The starting design is a nanobody of 117 residues, modelled against a DUF2845 domain-containing protein from Xanthomonadales.

Target: MKAVWLLAGLLSCLDATAQSARFGSRMISIGDDADRVRDVAGSPEKTEAIDPDNPALSVWTYRRKGRVIDLWIAGGKVVRVDDRKAEASDS

Starting design: QLQLVESGGGLVQAGGSMRLSCAASGSSDFNVMGWHRQAPGKQRELVAAILFGTLYYDDSVKGRFTISRDNTKNTVYLQMNSLKVEDTAVYYCARYLRTPGGLEPYWGQGTQVTVSS

Computed backbone of the complex, before any changes:
Amino acid sequence: MKAVWLLAGLLSCLDATAQSARFGSRMISIGDDADRVRDVAGSPEKTEAIDPDNPALSVWTYRRKGRVIDLWIAGGKVVRVDDRKAEASDS
Amino acid sequence: QLQLVESGGGLVQAGGSMRLSCAASGSSDFNVMGWHRQAPGKQRELVAAILFGTLYYDDSVKGRFTISRDNTKNTVYLQMNSLKVEDTAVYYCARYLRTPGGLEPYWGQGTQVTVSS
Repeated sequence: MKAVWLLAGLLSCLDATAQSARFGSRMISIGDDADRVRDVAGSPEKTEAIDPDNPALSVWTYRRKGRVIDLWIAGGKVVRVDDRKAEASDS
Repeated sequence: QLQLVESGGGLVQAGGSMRLSCAASGSSDFNVMGWHRQAPGKQRELVAAILFGTLYYDDSVKGRFTISRDNTKNTVYLQMNSLKVEDTAVYYCARYLRTPGGLEPYWGQGTQVTVSS
């Protein structure tokens, strides 16, 4: 079986740090298609493209119970999951 | 506070090569970095980017340009080979930060690249 994925080498640090985010009873992980993200998590609160004229590189932001979840999308797939506490700064 | 300084631009003949450098000051997060360019009378466009180790290239430069990063020097490079007249532009280095207010770009001052036929 030659099913060893090259992406594991580049993203092994991310995979080793549990690069998934929970949305209710379901999870979104690196490698998931953008369509699955919409099915699991719904519409993002905010979508920001690195280049306004090229939406293939974008960040989808979700806010949940004092947490901010950023899903970085490249080529229709999740390449990074950031799940952090919302910054509570009044400034 | 955060500064990006581009260098390496200039005049080059078509078919030639040039390397741009973007030195970043500070100890900030450099996971999302990009090169953009703006030709006269055109909008600024993304040329190449590094996103958490994933590399992106615009189709117009694939196979000719290479983006790279030297973390020990906080420097991002753009190696440009097989240059064409249409590559003539001001090239801008950008760093993207996720803040509570959104994705914020930080730009350098730009460096002129002129490709003569």

All structures and outcomes here are model predictions, and experiments might show otherwise. Residues are numbered sequentially along each chain, not by an antibody scheme.

The nanobody sits across the target's strands, covering a hydrophobic patch of I50, L57, V59 and W72. Binder V32 in CDR1, F52 in CDR2, and R98 and L103 in CDR3 gather around target W72. Binder R98 also forms salt bridges with target E48 and D70, while the CDR3 backbone hydrogen-bonds to target K46 and E48. Each step is made on the running best, initially this design, and all substitutions are in the binder.

## Step 1: CDR2 and position 100

F52I, G53L, T54R and P100A together rank far worse than the start. The variant cannot be placed reliably on the target, so its contacts are unknown. Of the replaced residues, only F52 has firm contacts, lying against target W72 and R80. Isoleucine lacks the flat ring that suits those partners, a plausible cost, though the other substitutions may share the blame.

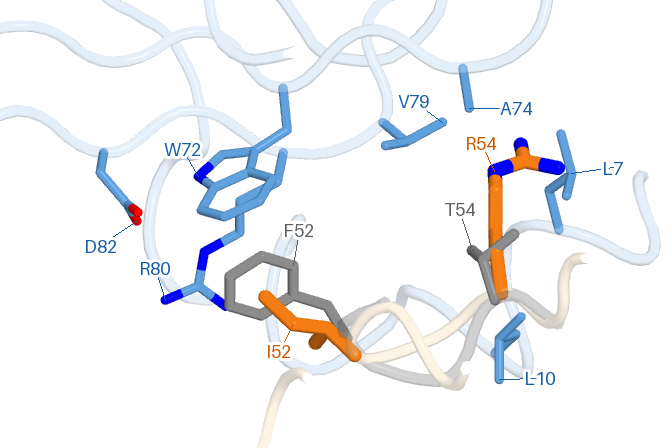
T54R and F52I laid onto the earlier pose near target W72, V79 and R80, with old side chains gray, new ones orange and target residues blue. Only one of the repeated predictions is pictured each time, with dashes for its possible hydrogen bonds; a bond that most other predictions lack is treated as absent in the text.

## Step 2: Along CDR3

Y96F, R98N, T99D and L103F are expected to reduce affinity, and the start remains the running best. Short, neutral N98 gives up the arginine's salt bridges to target E48 and D70 and its contacts with T61 and W72. Binder F103 keeps the leucine's packing partners but loses the backbone hydrogen bond to target E48 as the pose shifts. The lost polar anchoring probably matters, since both new phenylalanines still meet the hydrophobic patch.

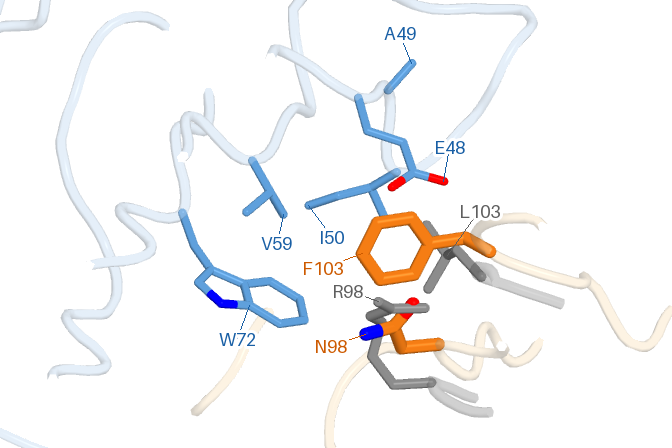
L103F and R98N near target E48, I50, V59 and W72, with the old binder laid onto the new pose.

## Step 3: Size and charge in CDR3

With Y96V, R98K, G101V and G102R, the design ranks better and becomes the running best. Binder V96 still touches target I50, V101 preserves the backbone bond to target K46, and K98 retains target E48 and W72 while releasing D70 and T61. Binder R102 stays marginal. The pose shifts, and framework R44 gains a salt bridge to target D51 and a backbone hydrogen bond to N54, while framework L46 trades target D51 for A56. The benefit may lie in this reseating, as the substituted residues add no partners.

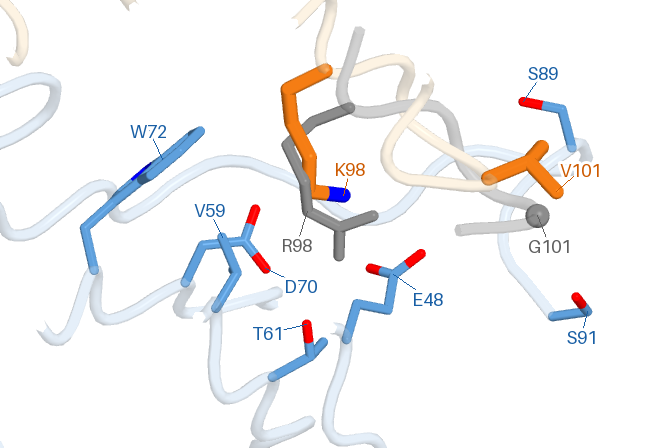
R98K and G101V with target E48, T61, D70 and W72.

## Step 4: Positions 32 and 97

The variant carrying V32I and L97R is predicted to bind more tightly, and both substitutions are kept. The larger I32 stays against target W72, while binder position 97 has no lasting contact before or after. Elsewhere, the backbone of binder L51 gains a hydrogen bond to target R80. That may outweigh the losses, which include the salt bridge from binder K98 to target E48, but neither substitution can be credited alone.

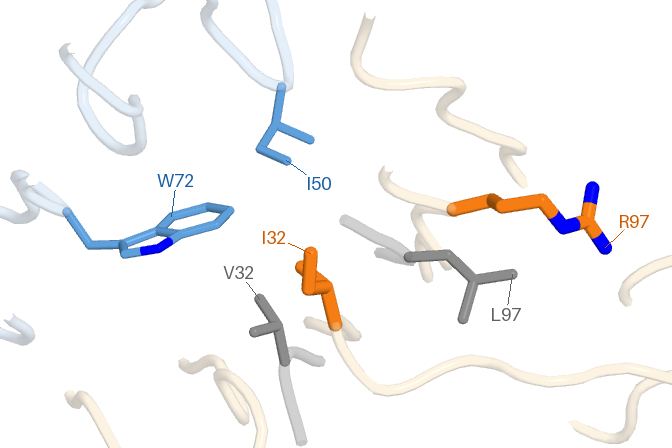
V32I and L97R with target I50 and W72.

## Step 5: Positions 96 and 103

V96I with L103D ranks far worse and is discarded. No dependable binding arrangement emerges. In the running best, binder V96 touches target I50, and L103 rests against target V59 and E48. Isoleucine is a mild change, whereas aspartate would bring a negative charge between a hydrophobic side chain and another acid, making L103D the likelier cause.

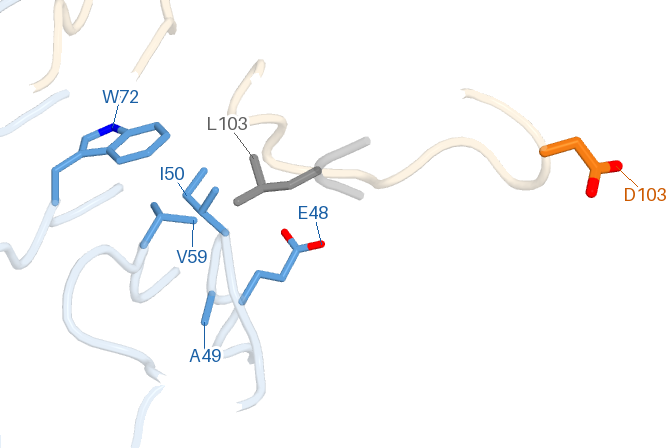
L103D laid onto the earlier pose beside target E48, I50, V59 and W72.

## Step 6: Position 33

M33A alone is expected to enhance affinity and joins the running best. Neither methionine nor alanine at this CDR1 position holds a contact with the target, yet binder T54 in CDR2 now leans on target R80. The effect appears indirect: removing bulk may let the neighbouring loops settle differently.

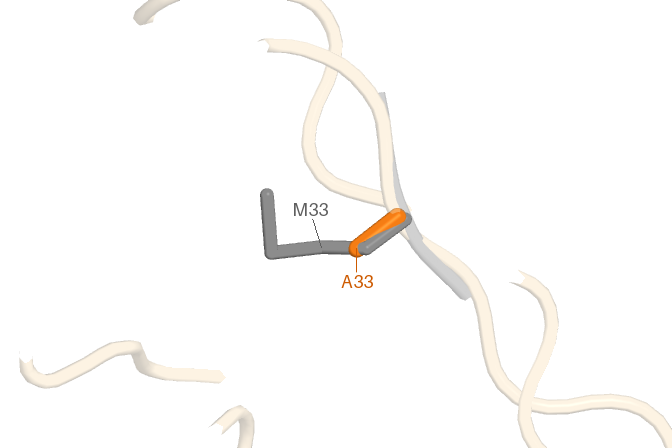
M33A, with no target residue close enough to be drawn.

## Step 7: Across the CDRs

Combining D29T, T54V, V101R and P105S gives a design that ranks far worse and is not kept. Valine resembles threonine in shape but lacks its hydroxyl, and V54 loses both the hydrogen bond and the packing with target R80. Binder L51 loses its bond to R80 too. Since binder R101 keeps the backbone bond to target K46, and positions 29 and 105 remain peripheral, the release of target R80 is the likeliest explanation.

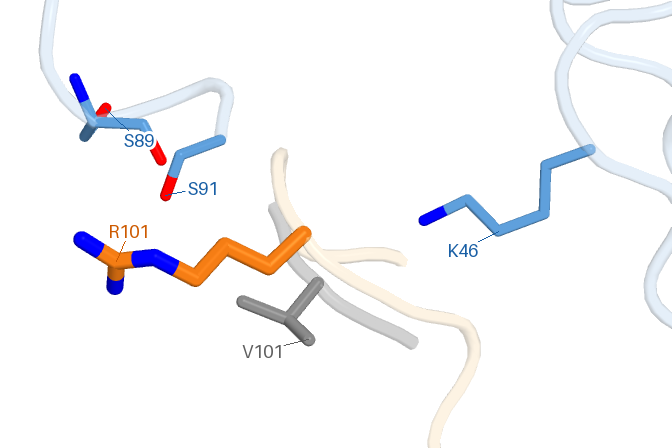
V101R with target K46, S89 and S91.

## Step 8: Positions 52 and 94

F52D and A94K are predicted to make binding much weaker, so neither is retained. The variant has no trustworthy placement. Aspartate might seem a partner for target R80, but it removes the ring that also covers target W72. Lysine adds length and charge where binder A94 only grazes hydrophobic target I50. Either could disrupt the fit.

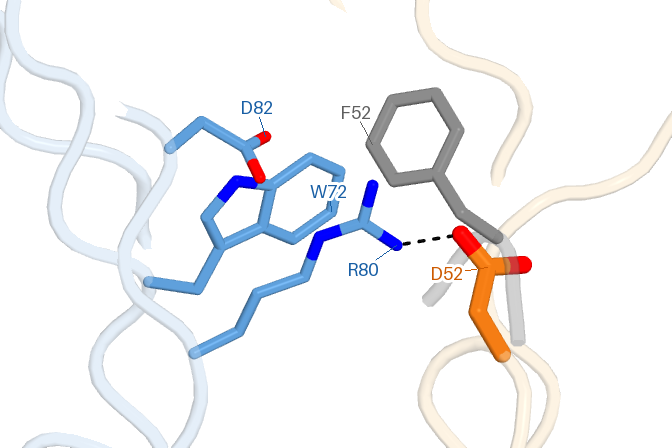
F52D with target W72, R80 and D82.

## Step 9: Positions 54 and 96

T54F plus V96M ranks about the same, leaving the running best unchanged. Binder F54 leaves target R80 for the nonpolar surface of L57, A74, G75 and V79, while binder M96 still meets target I50. The pose shifts, and framework R44 loses its salt bridge to target D51. New hydrophobic packing seems to roughly repay the lost polar contacts.

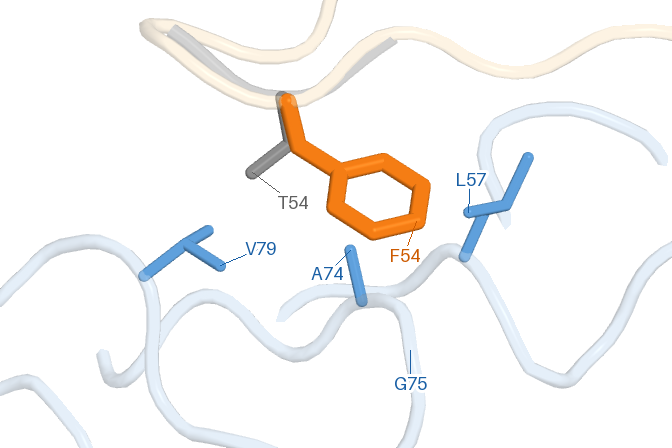
T54F near target L57, A74, G75 and V79, with the old binder laid onto the new pose.

## Step 10: Position 51 and CDR3

L51I, V96Y, P100R and V101G are expected to reduce affinity sharply and are dropped. Binder I51 keeps the leucine's contacts and Y96 still reaches target I50. However, binder G101 loses the backbone bond to target K46, K98 its salt bridge to target D70 (present again in the running best), and L103 its contact with target V59. This suggests a displaced CDR3. Glycine makes the K46 bond in the starting design, so the combination probably matters.

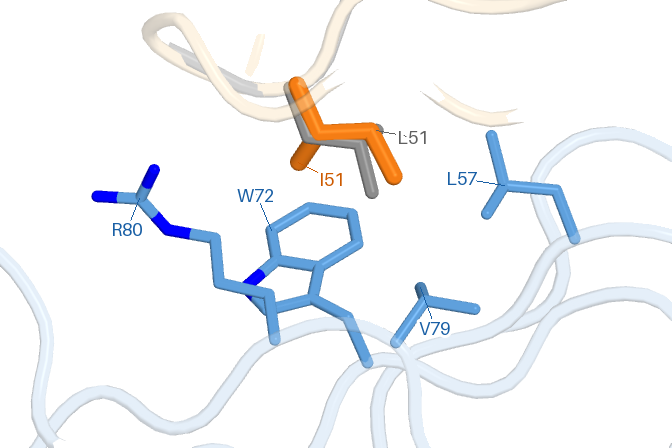
L51I with target L57, W72, V79 and R80.

## Step 11: Positions 32, 53, 56 and 105

The set I32V, G53I, Y56R and P105G ranks far worse, and the running best stands. Binder R56 keeps target A74 but loses V79, a nonpolar spot seemingly ill suited to a charge. Binder L51 parts from target W72 and R80, and framework L46 from target L57. A regained salt bridge between binder K98 and target E48 apparently cannot offset this loosening around CDR2.

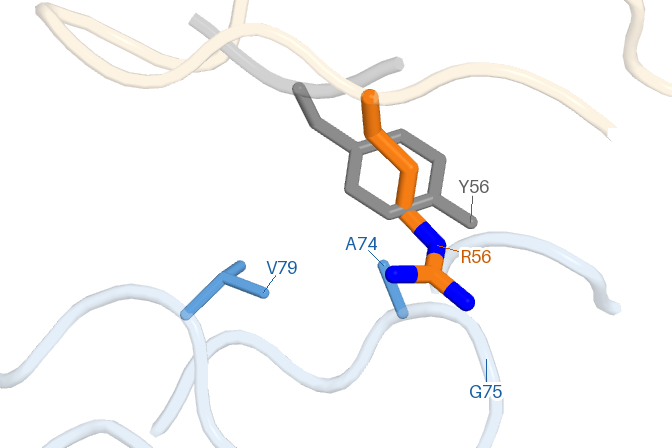
Y56R with target A74, G75 and V79.

## Step 12: Positions 52, 56, 102 and 105

With F52V, Y56R, R102E and P105A, the nanobody is predicted to bind far more weakly, and the set is left behind. Its position on the target is too uncertain to read contacts from. CDR2 loses the ring that meets target W72 and R80 and the ring that meets A74 and V79. These are stronger suspects than the CDR3 substitutions, whose positions scarcely reach the target.

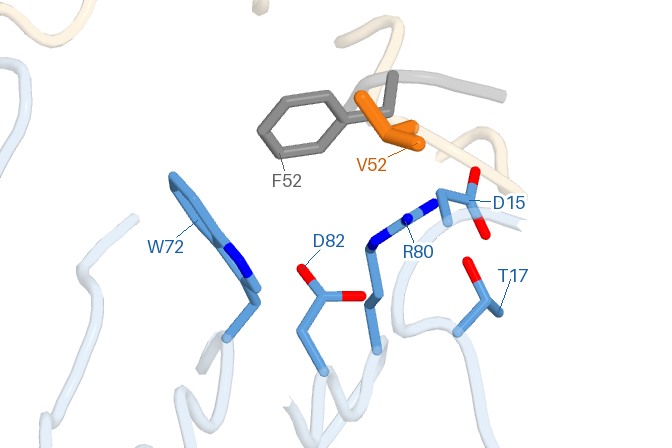
F52V laid onto the earlier pose near target W72, R80 and D82.

## Step 13: Positions 32, 54, 100 and 102

I32V, T54V, P100R and R102G rank far worse together and are not adopted. Where binder P100 touches target S89, R100 forms salt bridges with target E87 and D90, though it also approaches the like-charged R84. As in step 7, binder V54 and L51 both let go of target R80. The new salt bridges do not appear to compensate.

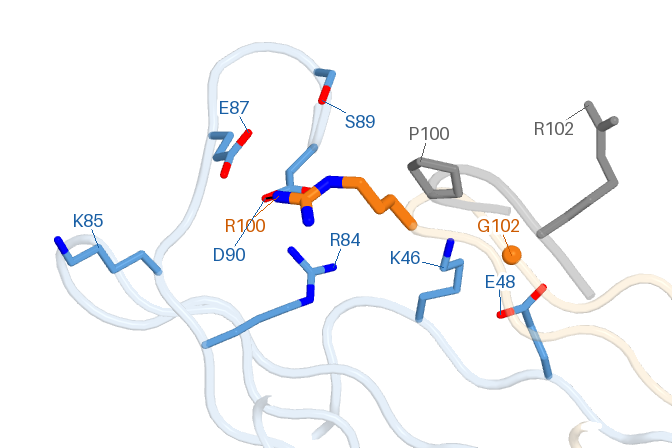
P100R and R102G with target K46, E48, R84, E87 and D90.

## Step 14: CDR1 and CDR3

Lower affinity is expected from D29S, I32V, P100R and R102E, so the running best holds. Binder R100 again pairs with target E87 and D90 close to the positive R84, and adds hydrogen bonds to target R84 and K85. Binder T54 is unchanged, yet both it and L51 lose their hold on target R80. Reaching toward the target's C-terminal end may come at the expense of CDR2, although P100R is never tested alone.

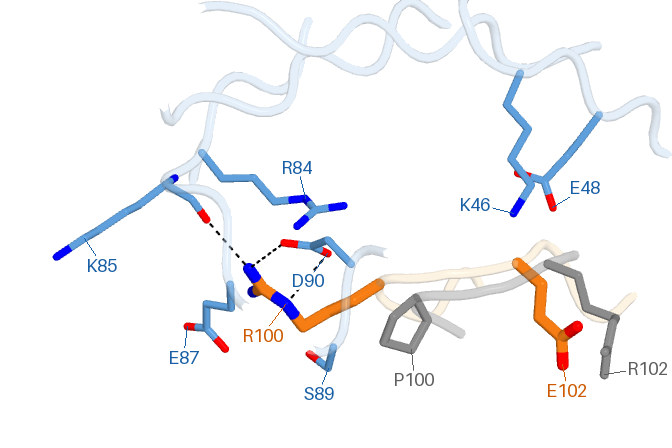
P100R and R102E with target K46, E48, R84, K85, E87 and D90.

## Step 15: Valine at position 56

Y56V leaves predicted affinity essentially unchanged and is not carried forward. Valine keeps the contact with target V79 and gives up A74, while framework L46 loses target A56. A small hydrophobic side chain thus seems sufficient here, without the ring or hydroxyl.

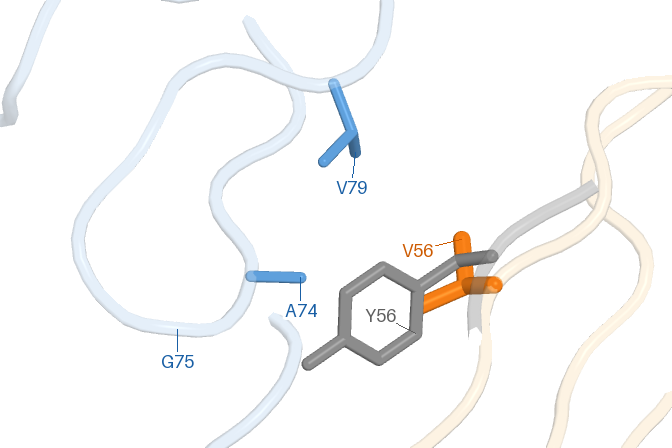
Y56V with target A74, G75 and V79.

## Step 16: Aspartate at position 56

Y56D ranks far worse and is set aside. Aspartate loses target V79 and only brushes A74, and binder L51 and T54 both lose their hydrogen bonds to target R80. Because the similarly small valine is tolerated, the likely problem is charge against a nonpolar surface, which then unsettles the rest of CDR2.

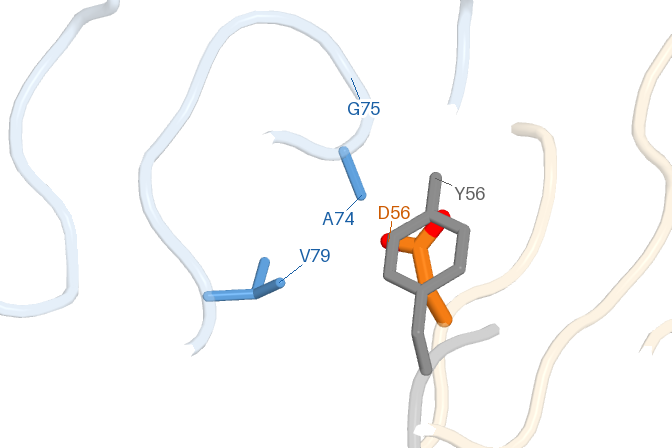
Y56D with target A74, G75 and V79.

## The resulting design and the target's preferences

The overall best is the design from step 6, carrying V32I, M33A, Y96V, L97R, R98K, G101V and G102R. It ranks far better than the start, and its interface is predicted with moderate confidence.

Final design: QLQLVESGGGLVQAGGSMRLSCAASGSSDFNIAGWHRQAPGKQRELVAAILFGTLYYDDSVKGRFTISRDNTKNTVYLQMNSLKVEDTAVYYCARVRKTPVRLEPYWGQGTQVTVSS

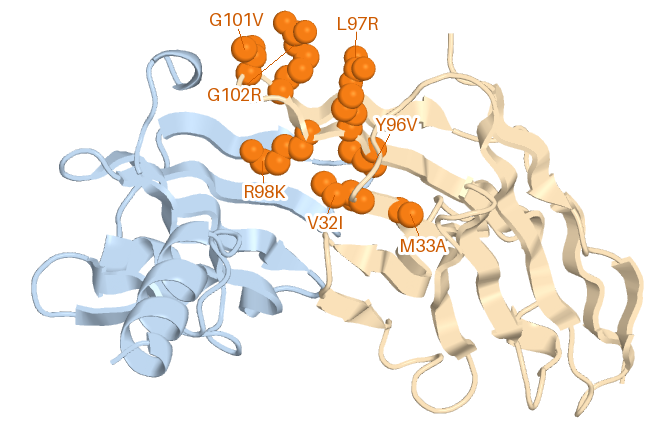
The whole final complex, with the target pale blue, the binder pale orange and side chains that differ from the start as orange spheres.

The predictions favor a binder that surrounds target W72, here with I32, L51, F52 and K98, and holds target R80 through CDR2. Every variant seen to lose the bond between the binder's L51 backbone and target R80 ranks worse, although keeping it is no guarantee. In CDR2, they favor an aromatic ring at 52, on evidence from combined substitutions only, and an uncharged side chain at 56 that can cover target V79. Binder position 54 can be a threonine bonding to target R80 or, apparently, a phenylalanine large enough to reach the adjacent nonpolar surface.

In CDR3, the favored pattern is a hydrophobic residue at 96 against target I50, a positive one at 98 near target D70 and E48, leucine at 103 against target V59, and backbone bonds from 101 and 103 to target K46 and E48. The framework extends the interface, with R44 paired to target D51, L46 on target A56 and L57, and W107 on target I50 and D51. Alanine is preferred to methionine at binder position 33, despite making no steady contact.

The clearest thing to avoid is aspartate at binder position 56. Designs with arginine there, valine at 54, aspartate at 103 or a replacement for F52 also rank far worse, and salt bridges to target E87 and D90 bring no predicted benefit when the hold on R80 is lost.